Interviewer: The target is a ribbon-helix-helix CopG family protein from Acidobacteriaceae.

Target sequence: MQSGNITSAHLPQRLRGRVARTRSIGTKLTPDEERKIVAAAEEDGKAPSEWAREILLRAAVHRNSEEMERHIFTELVGLQMLLMNTLEPVLCGERLTREEAATKFRQVQKGKAAQAQELLNRRAEAKEN

Starting minibinder: MNKKEILEQLELIKDVLESELEDLIEEYDEVAEEAIEEDSPELEKELQELKVQIAFNKIIIAIYDKVIKEIKND

A model of the two together, with the target as the first chain:
């Protein structure tokens, strides 16, 4: 039985002026999938349907933000690489020419994306164990 | 290396980083000028990525500045 078209005229005075939630999207879950979702919602202190709504809206709004987050992570890795390849060696007594320093900078720029991906791979492997 | 030599090396690396920052800012300005003429999602993405790169380059330079100051005060 569907009842999706309740007008505001049928609502108590305190609820008028709020946007009612009148639509739903459904999907079928296995028992294991349901248990995982319920557990995640309980960890956040939320009803499963509320948790799911928030996750879906977050995903819909931030669909392209994952690319920027990955770019920021890549730049953080580049920062780490540059400090380890220039600052630490100098403090330990290594001498660099200007050309060598510039070369190290360029090598970091070339390699930071691959290193960032490698670090993400290691975290995925650690979670499986 | 002694303290003076370490400071000279840190200043040299910082100067290279400042030169790279100037190049990044110039690239940003060039892409921004192109973006005025063309409303392109690709150009807007490039501007945002350059903005992040510039911010991290400034952070690296600030780290070098802090290290140099701490060594001078030691």
């Amino acid at each position: 039985m569907q009842s999706g078209n309740i007008t505001s005229a049928h609502l108590p005075q305190r609820l008028r002026g709020r946007v009612a939630r009148t639509r739903s999207i459904g999907t079928k879950l296995t028992p294991d999938e349901e248990r995982k979702i319920v557990a995640a919602a309980e960890e956040d202190g939320k009803a499963p349907s509320e948790w799911a709504r928030e996750i879906l809206l977050r995903a819909a709004v931030h669909r392209n933000s994952e690319e920027m987050e990955r770019h920021i992570f890549t730049e953080l890795v580049g920062l780490q690489m540059l400090l380890m390849n220039t600052l630490e060696p100098v403090l330990c007594g290594e001498r660099l020419t200007r050309e060598e320093a510039a070369t190290k900078f360029r090598q970091v720029q070339k390699g930071k994306a691959a290193q960032a991906q490698e670090l993400l791979n290691r975290r995925a492997e650690a979670k499986e164990n | 290396m002694n303290k003076k030599e370490i400071l000279e090396q840190l200043e040299l690396i910082k100067d290279v980083l400042e030169s790279e920052l100037e190049d990044l800012i110039e690239e940003y300005d060039e892409v921004a000028e192109e973006a005025i003429e063309e409303d392109s999602p690709e150009l807007e993405k490039e501007l945002q990525e350059l903005k992040v790169q510039i911010a991290f380059n400034k952070i690296i330079i600030a780290i070098y500045d802090k290290v140099i100051k701490e060594i001078k005060n030691d």

Designer: Every structure and outcome here is a prediction, without experimental support.

Interviewer: Could I6→Y/I13→S, in the binder's first helix, boost binding?

Designer: No, predicted binding falls. Y6 rests against the target's V90, L91 and G93, more contact than I6 makes. But S13 gives up isoleucine's packing on target T86 and L96, and binder D15 loses its salt bridge to R98. Small, polar serine may leave that patch underfilled, though the two mutations can't be separated.

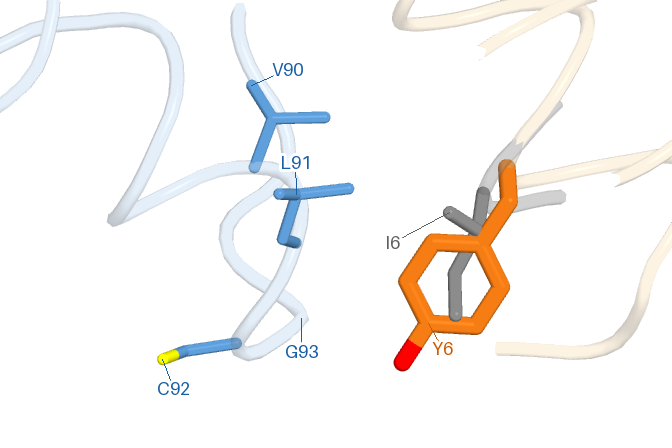
I6→Y beside target V90, L91 and G93, with the old side chain gray, the new one orange and target residues blue. Each close-up shows one of several predicted models, with close polar atoms joined by dashes; the description keeps to bonds found in a majority of the models.

Interviewer: Does I60→V/Y64→F, in the second helix, make a better binder?

Designer: Yes, a better one is predicted. V60 keeps the contacts with target L79 and L82, while binder F56 and I59 now reach L79. F64 stays against L87 but loses tyrosine's hydrogen bonds to T86 and the L87 backbone. This leucine-rich surface may favor close nonpolar packing over those bonds. Both mutations enter the working design.

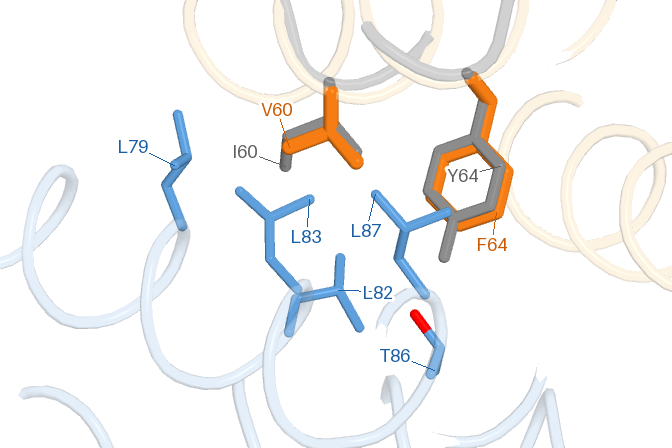
I60→V/Y64→F with target L79, L82, L83, T86 and L87.

Interviewer: Does L10→H/V16→K hold the target more firmly than the working design?

Designer: No, far less firmly in the prediction, with no reliable bound structure. In the first helix, L10 normally meets target V90, and V16 meets R98, A101 and A102. Both replacements bring polarity to nonpolar contacts, and lysine could also repel R98.

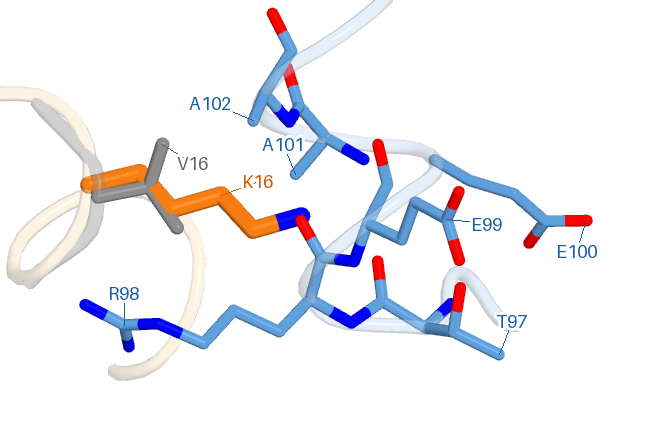
V16→K laid onto the earlier design's pose, near target R98, A101 and A102.

Interviewer: What about I6→S/L12→I in the first helix? Worth it?

Designer: Probably not, as predicted binding drops sharply. S6 only grazes target V90, where I6 grazes both V90 and L91, and I12 lies against R98 as leucine does. Binder M1 loses V90, and V52 loses H71. These modest changes don't fully explain so large a drop.

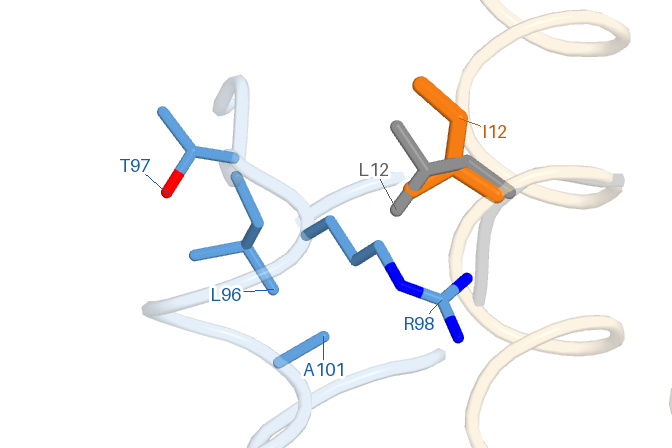
L12→I beside target L96, R98 and A101.

Interviewer: Should E49→R, in the second helix, bind worse than the working design?

Designer: Yes, it is expected to bind worse. Both residues lie against target H71 and hydrogen-bond to it through the backbone, so contacts don't explain the loss. A negative charge may suit the surroundings of H71 better.

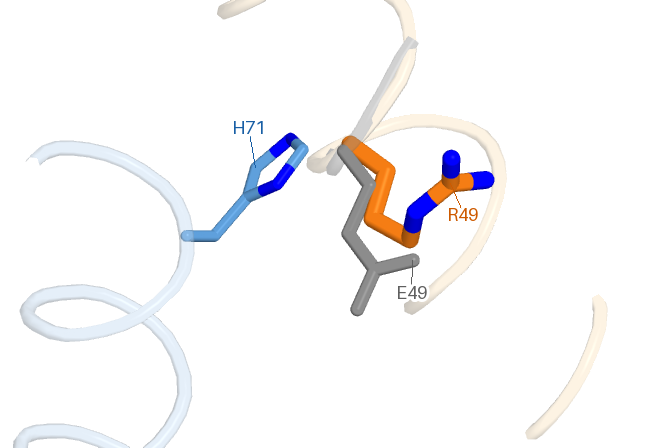
E49→R beside target H71.

Interviewer: Could E5→D/L17→K, in the first helix, strengthen binding?

Designer: No, it likely weakens binding greatly. D5 keeps the salt bridge to target R95, and K17 still touches F105, but places a charge where leucine offers a nonpolar surface. That may be costly. Binder I13 and V16 gain contact with F105, while V16 loses A101, Q53 loses E75 and I59 loses L79.

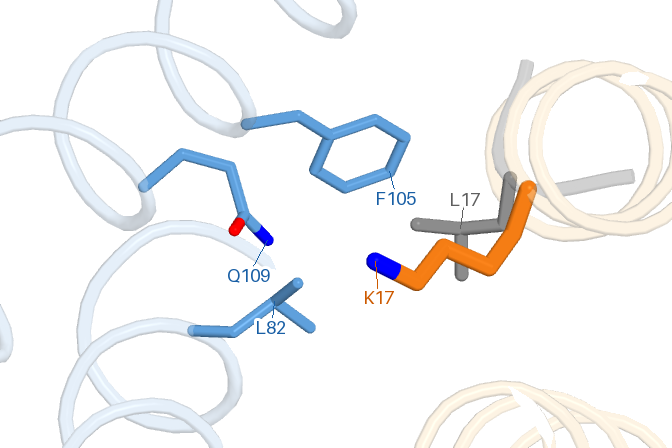
L17→K with target L82, F105 and Q109.

Interviewer: Is the binder better with E49→M/F56→Y in the second helix?

Designer: No, it is predicted to be worse. M49 touches target H71 without the backbone hydrogen bond, and binder V52 loses H71. Y56 keeps phenylalanine's contacts with E75, L76 and L79 but loses I72. Either the missing charge or the added hydroxyl could contribute.

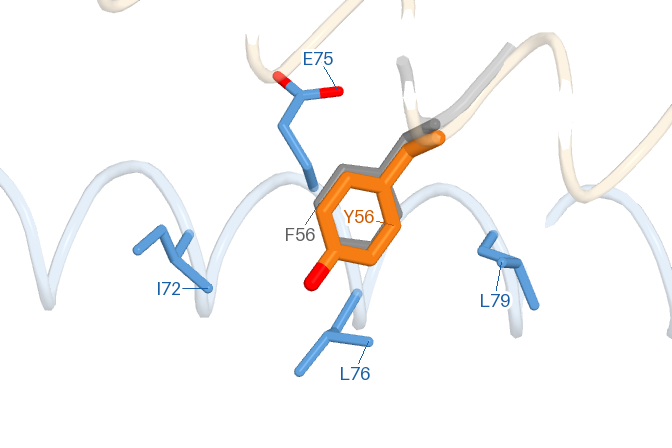
F56→Y among target I72, E75, L76 and L79.

Interviewer: Does E20→W/F56→Y leave the target more firmly bound?

Designer: No, much less firmly in the model. At position 20 in the first helix, glutamate lies against target F105, whereas bulky tryptophan meets Q109 instead. Y56 retains all of phenylalanine's partners this time, although its hydroxyl may be awkward in a mostly nonpolar site. Neither mutation can be blamed alone.

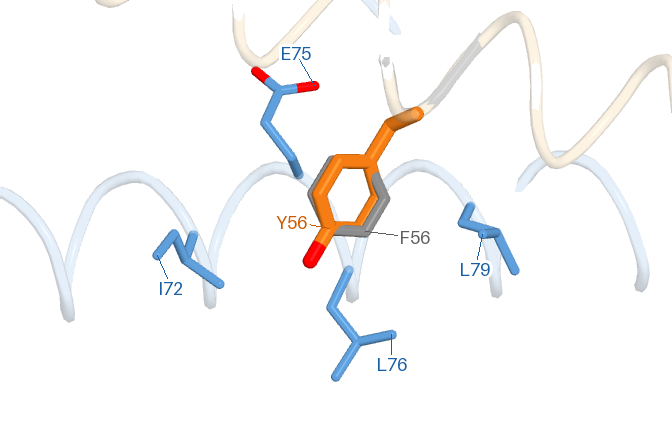
F56→Y with target I72, E75, L76 and L79.

Interviewer: Is Q9→N, in the first helix, worth making?

Designer: Probably, yes. A gain in binding is predicted. Like glutamine, asparagine sits against target V90, R95 and L96 and hydrogen-bonds to the L96 backbone. The contacts don't reveal the reason, but a shorter amide may make that bond with less flexibility to lose. N9 joins the working design.

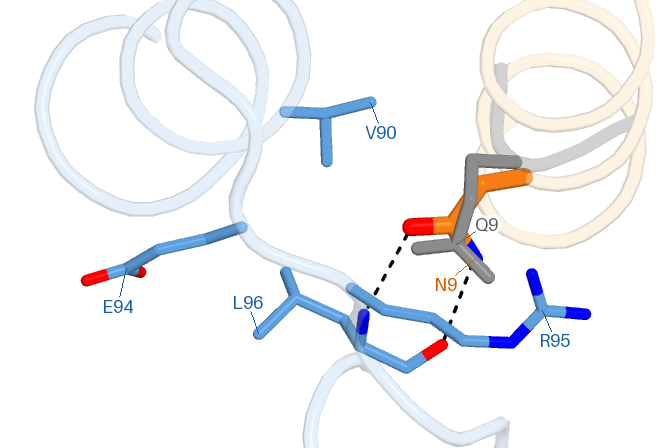
Q9→N beside target V90, E94, R95 and L96.

Interviewer: Should V16→I/F56→L bind worse than the working design?

Designer: Yes, far worse by prediction, and no convincing complex emerges. Isoleucine could crowd the spot where V16 meets target R98, A101 and A102. Leucine may fail to span I72, E75, L76 and L79 as the F56 ring does. Staying hydrophobic at both positions is apparently not enough.

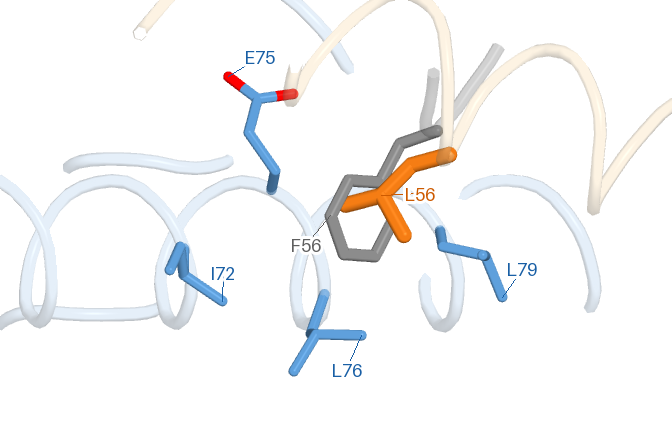
F56→L with target I72, E75, L76 and L79.

Interviewer: Could E5→R/I59→V improve binding?

Designer: No, a large loss is predicted, with no dependable binding pose. E5 now only brushes target R95, but arginine would put like charges close together. In the second helix, I59 touches target L79, which the shorter valine might not reach.

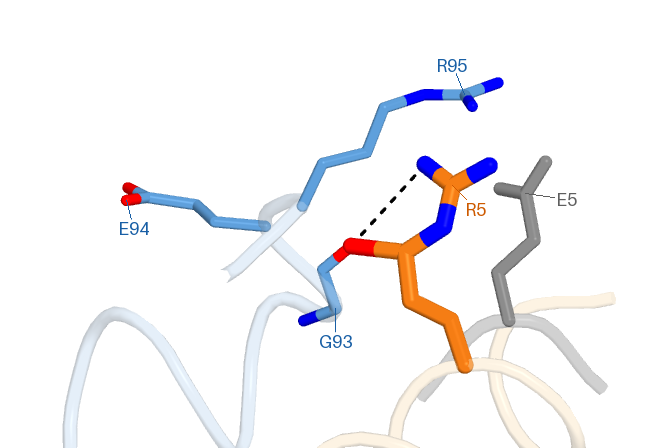
E5→R near target G93, E94 and R95.

Interviewer: Does L17→F/V60→L, one mutation in each helix, make a better binder?

Designer: Yes, according to the prediction. F17 extends from target F105 to L82 and T86, and L60 adds L83 to its contacts with L79 and L82. Binder I13 loses T86 and I59 loses L79, but the larger side chains plausibly fill the middle of the interface better. Both go into the working design.

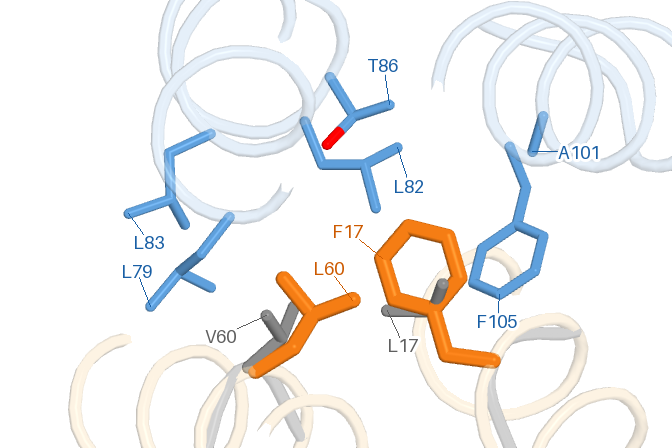
L17→F/V60→L with target L79, L82, L83, T86 and F105.

Interviewer: Is the target held more firmly with E5→R/F56→Y?

Designer: No, the predicted hold is far weaker, and the binder can't be placed with confidence. R5 could repel target R95, while Y56 adds a hydroxyl to the ring that covers I72, E75, L76 and L79. Both have appeared in unfavorable pairs before, but neither alone.

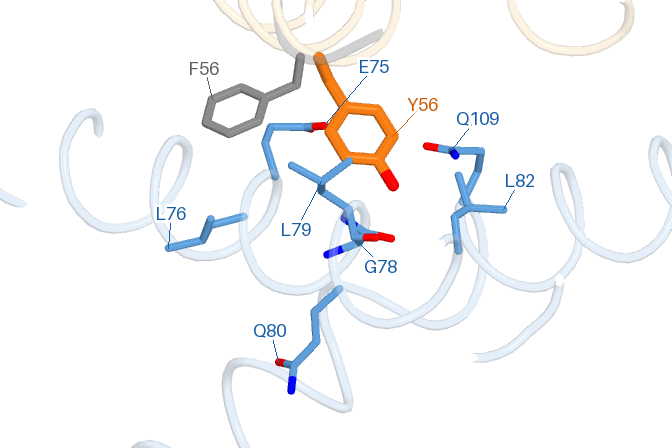
F56→Y laid onto the earlier design's pose, near target E75, L76 and L79.

Interviewer: How about E49→S? Worth it?

Designer: Probably not, since binding is predicted to fall. Serine hardly reaches target H71, and the backbone hydrogen bond goes. Binder Q48 picks up H71 and D15 forms a salt bridge with R98, apparently without compensating. Together with the arginine and methionine mutants, this suggests that both glutamate's reach and its charge help.

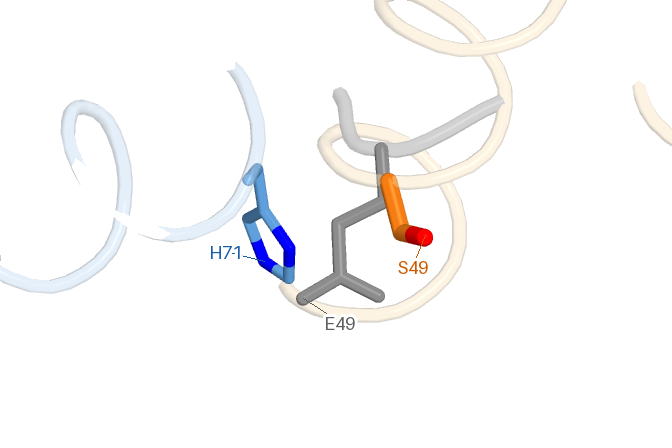
E49→S beside target H71.

Interviewer: Should L10→V/F64→M bind worse than the working design?

Designer: Yes, it is expected to bind much worse. Position 10 trades target V90 for L87, and M64 stays on L87 without an aromatic ring. Binder I6 gains L91 and I13 gains V90, but M1 loses V90, I13 loses A101 and L60 loses L82. The changed shapes may unsettle packing across both helices.

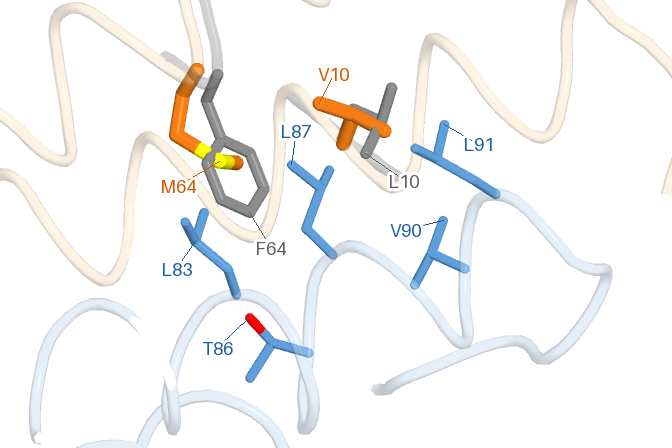
L10→V/F64→M with target T86, L87, V90 and L91.

Interviewer: Could V52→I, in the second helix, boost binding?

Designer: No, binding likely stays about level. Isoleucine keeps valine's contacts with target I72 and E75 and swaps H71 for M68, which looks like an even exchange. The working design keeps valine.

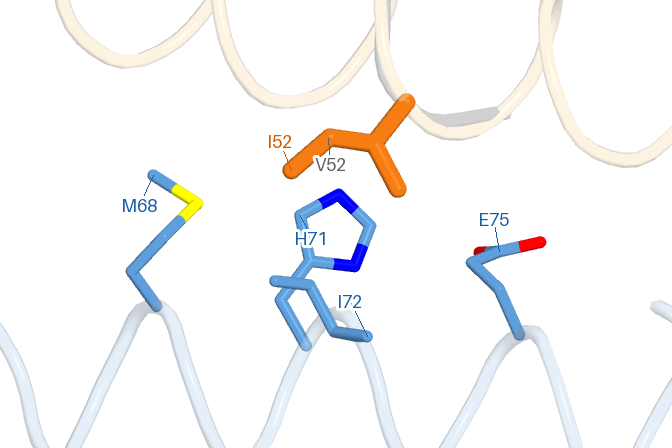
V52→I among target M68, H71, I72 and E75.

Interviewer: Does L10→G make a better binder?

Designer: No, a far worse one is predicted, lacking any trustworthy bound arrangement. Glycine removes the side chain that meets target V90 and tends to destabilize helices. As a single mutation, this shows that position 10 matters in the model, whether for contact, folding or both.

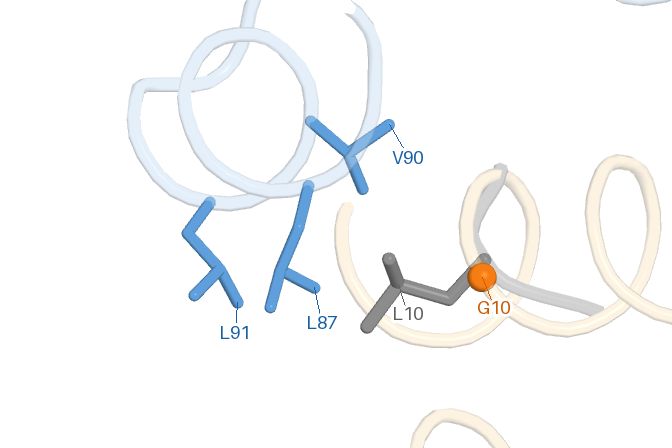
L10→G near target L87, V90 and L91.

Interviewer: Does L10→K/F64→L leave the target more firmly bound?

Designer: No, predicted binding is much weaker, and the complex is too uncertain to read contacts from. Lysine would bring charge to target V90, and leucine offers L87 less surface than phenylalanine. Every mutant replacing L10 fares badly, so lysine is a suspect, though L64 may contribute.

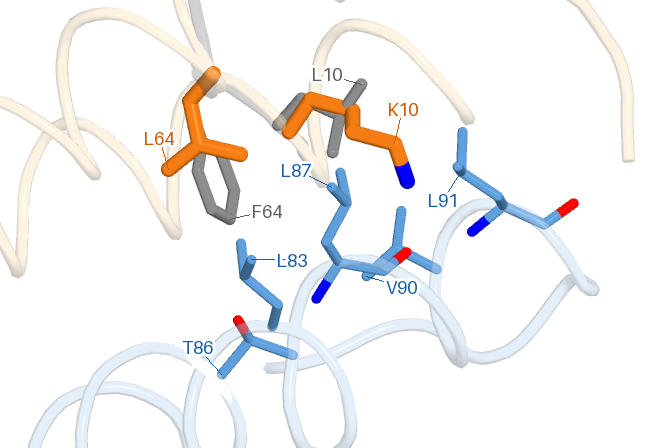
L10→K/F64→L laid onto the earlier design's pose, near target L87, V90 and L91.

Interviewer: Which design comes out best overall?

Designer: The one carrying Q9→N/L17→F/I60→L/Y64→F relative to the start. Its predicted binding is far better, and its modelled interface is confident.

Final sequence: MNKKEILENLELIKDVFESELEDLIEEYDEVAEEAIEEDSPELEKELQELKVQIAFNKILIAIFDKVIKEIKND

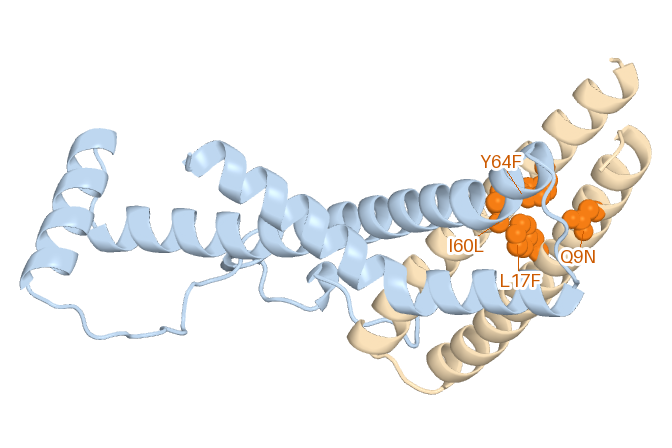
The final complex, with the target pale blue, the binder pale orange and side chains that differ from the start as orange spheres.

Interviewer: What does this target want from a binder?

Designer: The predictions favor well-fitted nonpolar side chains on both helices. On the first, that means L10 against target V90, I13 against L96 and A101, a compact V16 by R98, A101 and A102, and aromatic F17 reaching L82, T86 and F105. On the second, it means valine or isoleucine at 52 by target I72, F56 across I72, L76 and L79, L60 against L79, L82 and L83, and F64 on L87. Two polar residues complete the fit: the short amide N9 bonded to the target's L96 backbone, and E49 beside H71.

The predictions argue against glycine at binder position 10 and arginine or serine at 49. Less certainly, because the evidence comes from pairs, they also disfavor polar or charged residues at 10, 13, 16 and 17, arginine at 5, tyrosine or leucine at 56, and losing the ring at 64.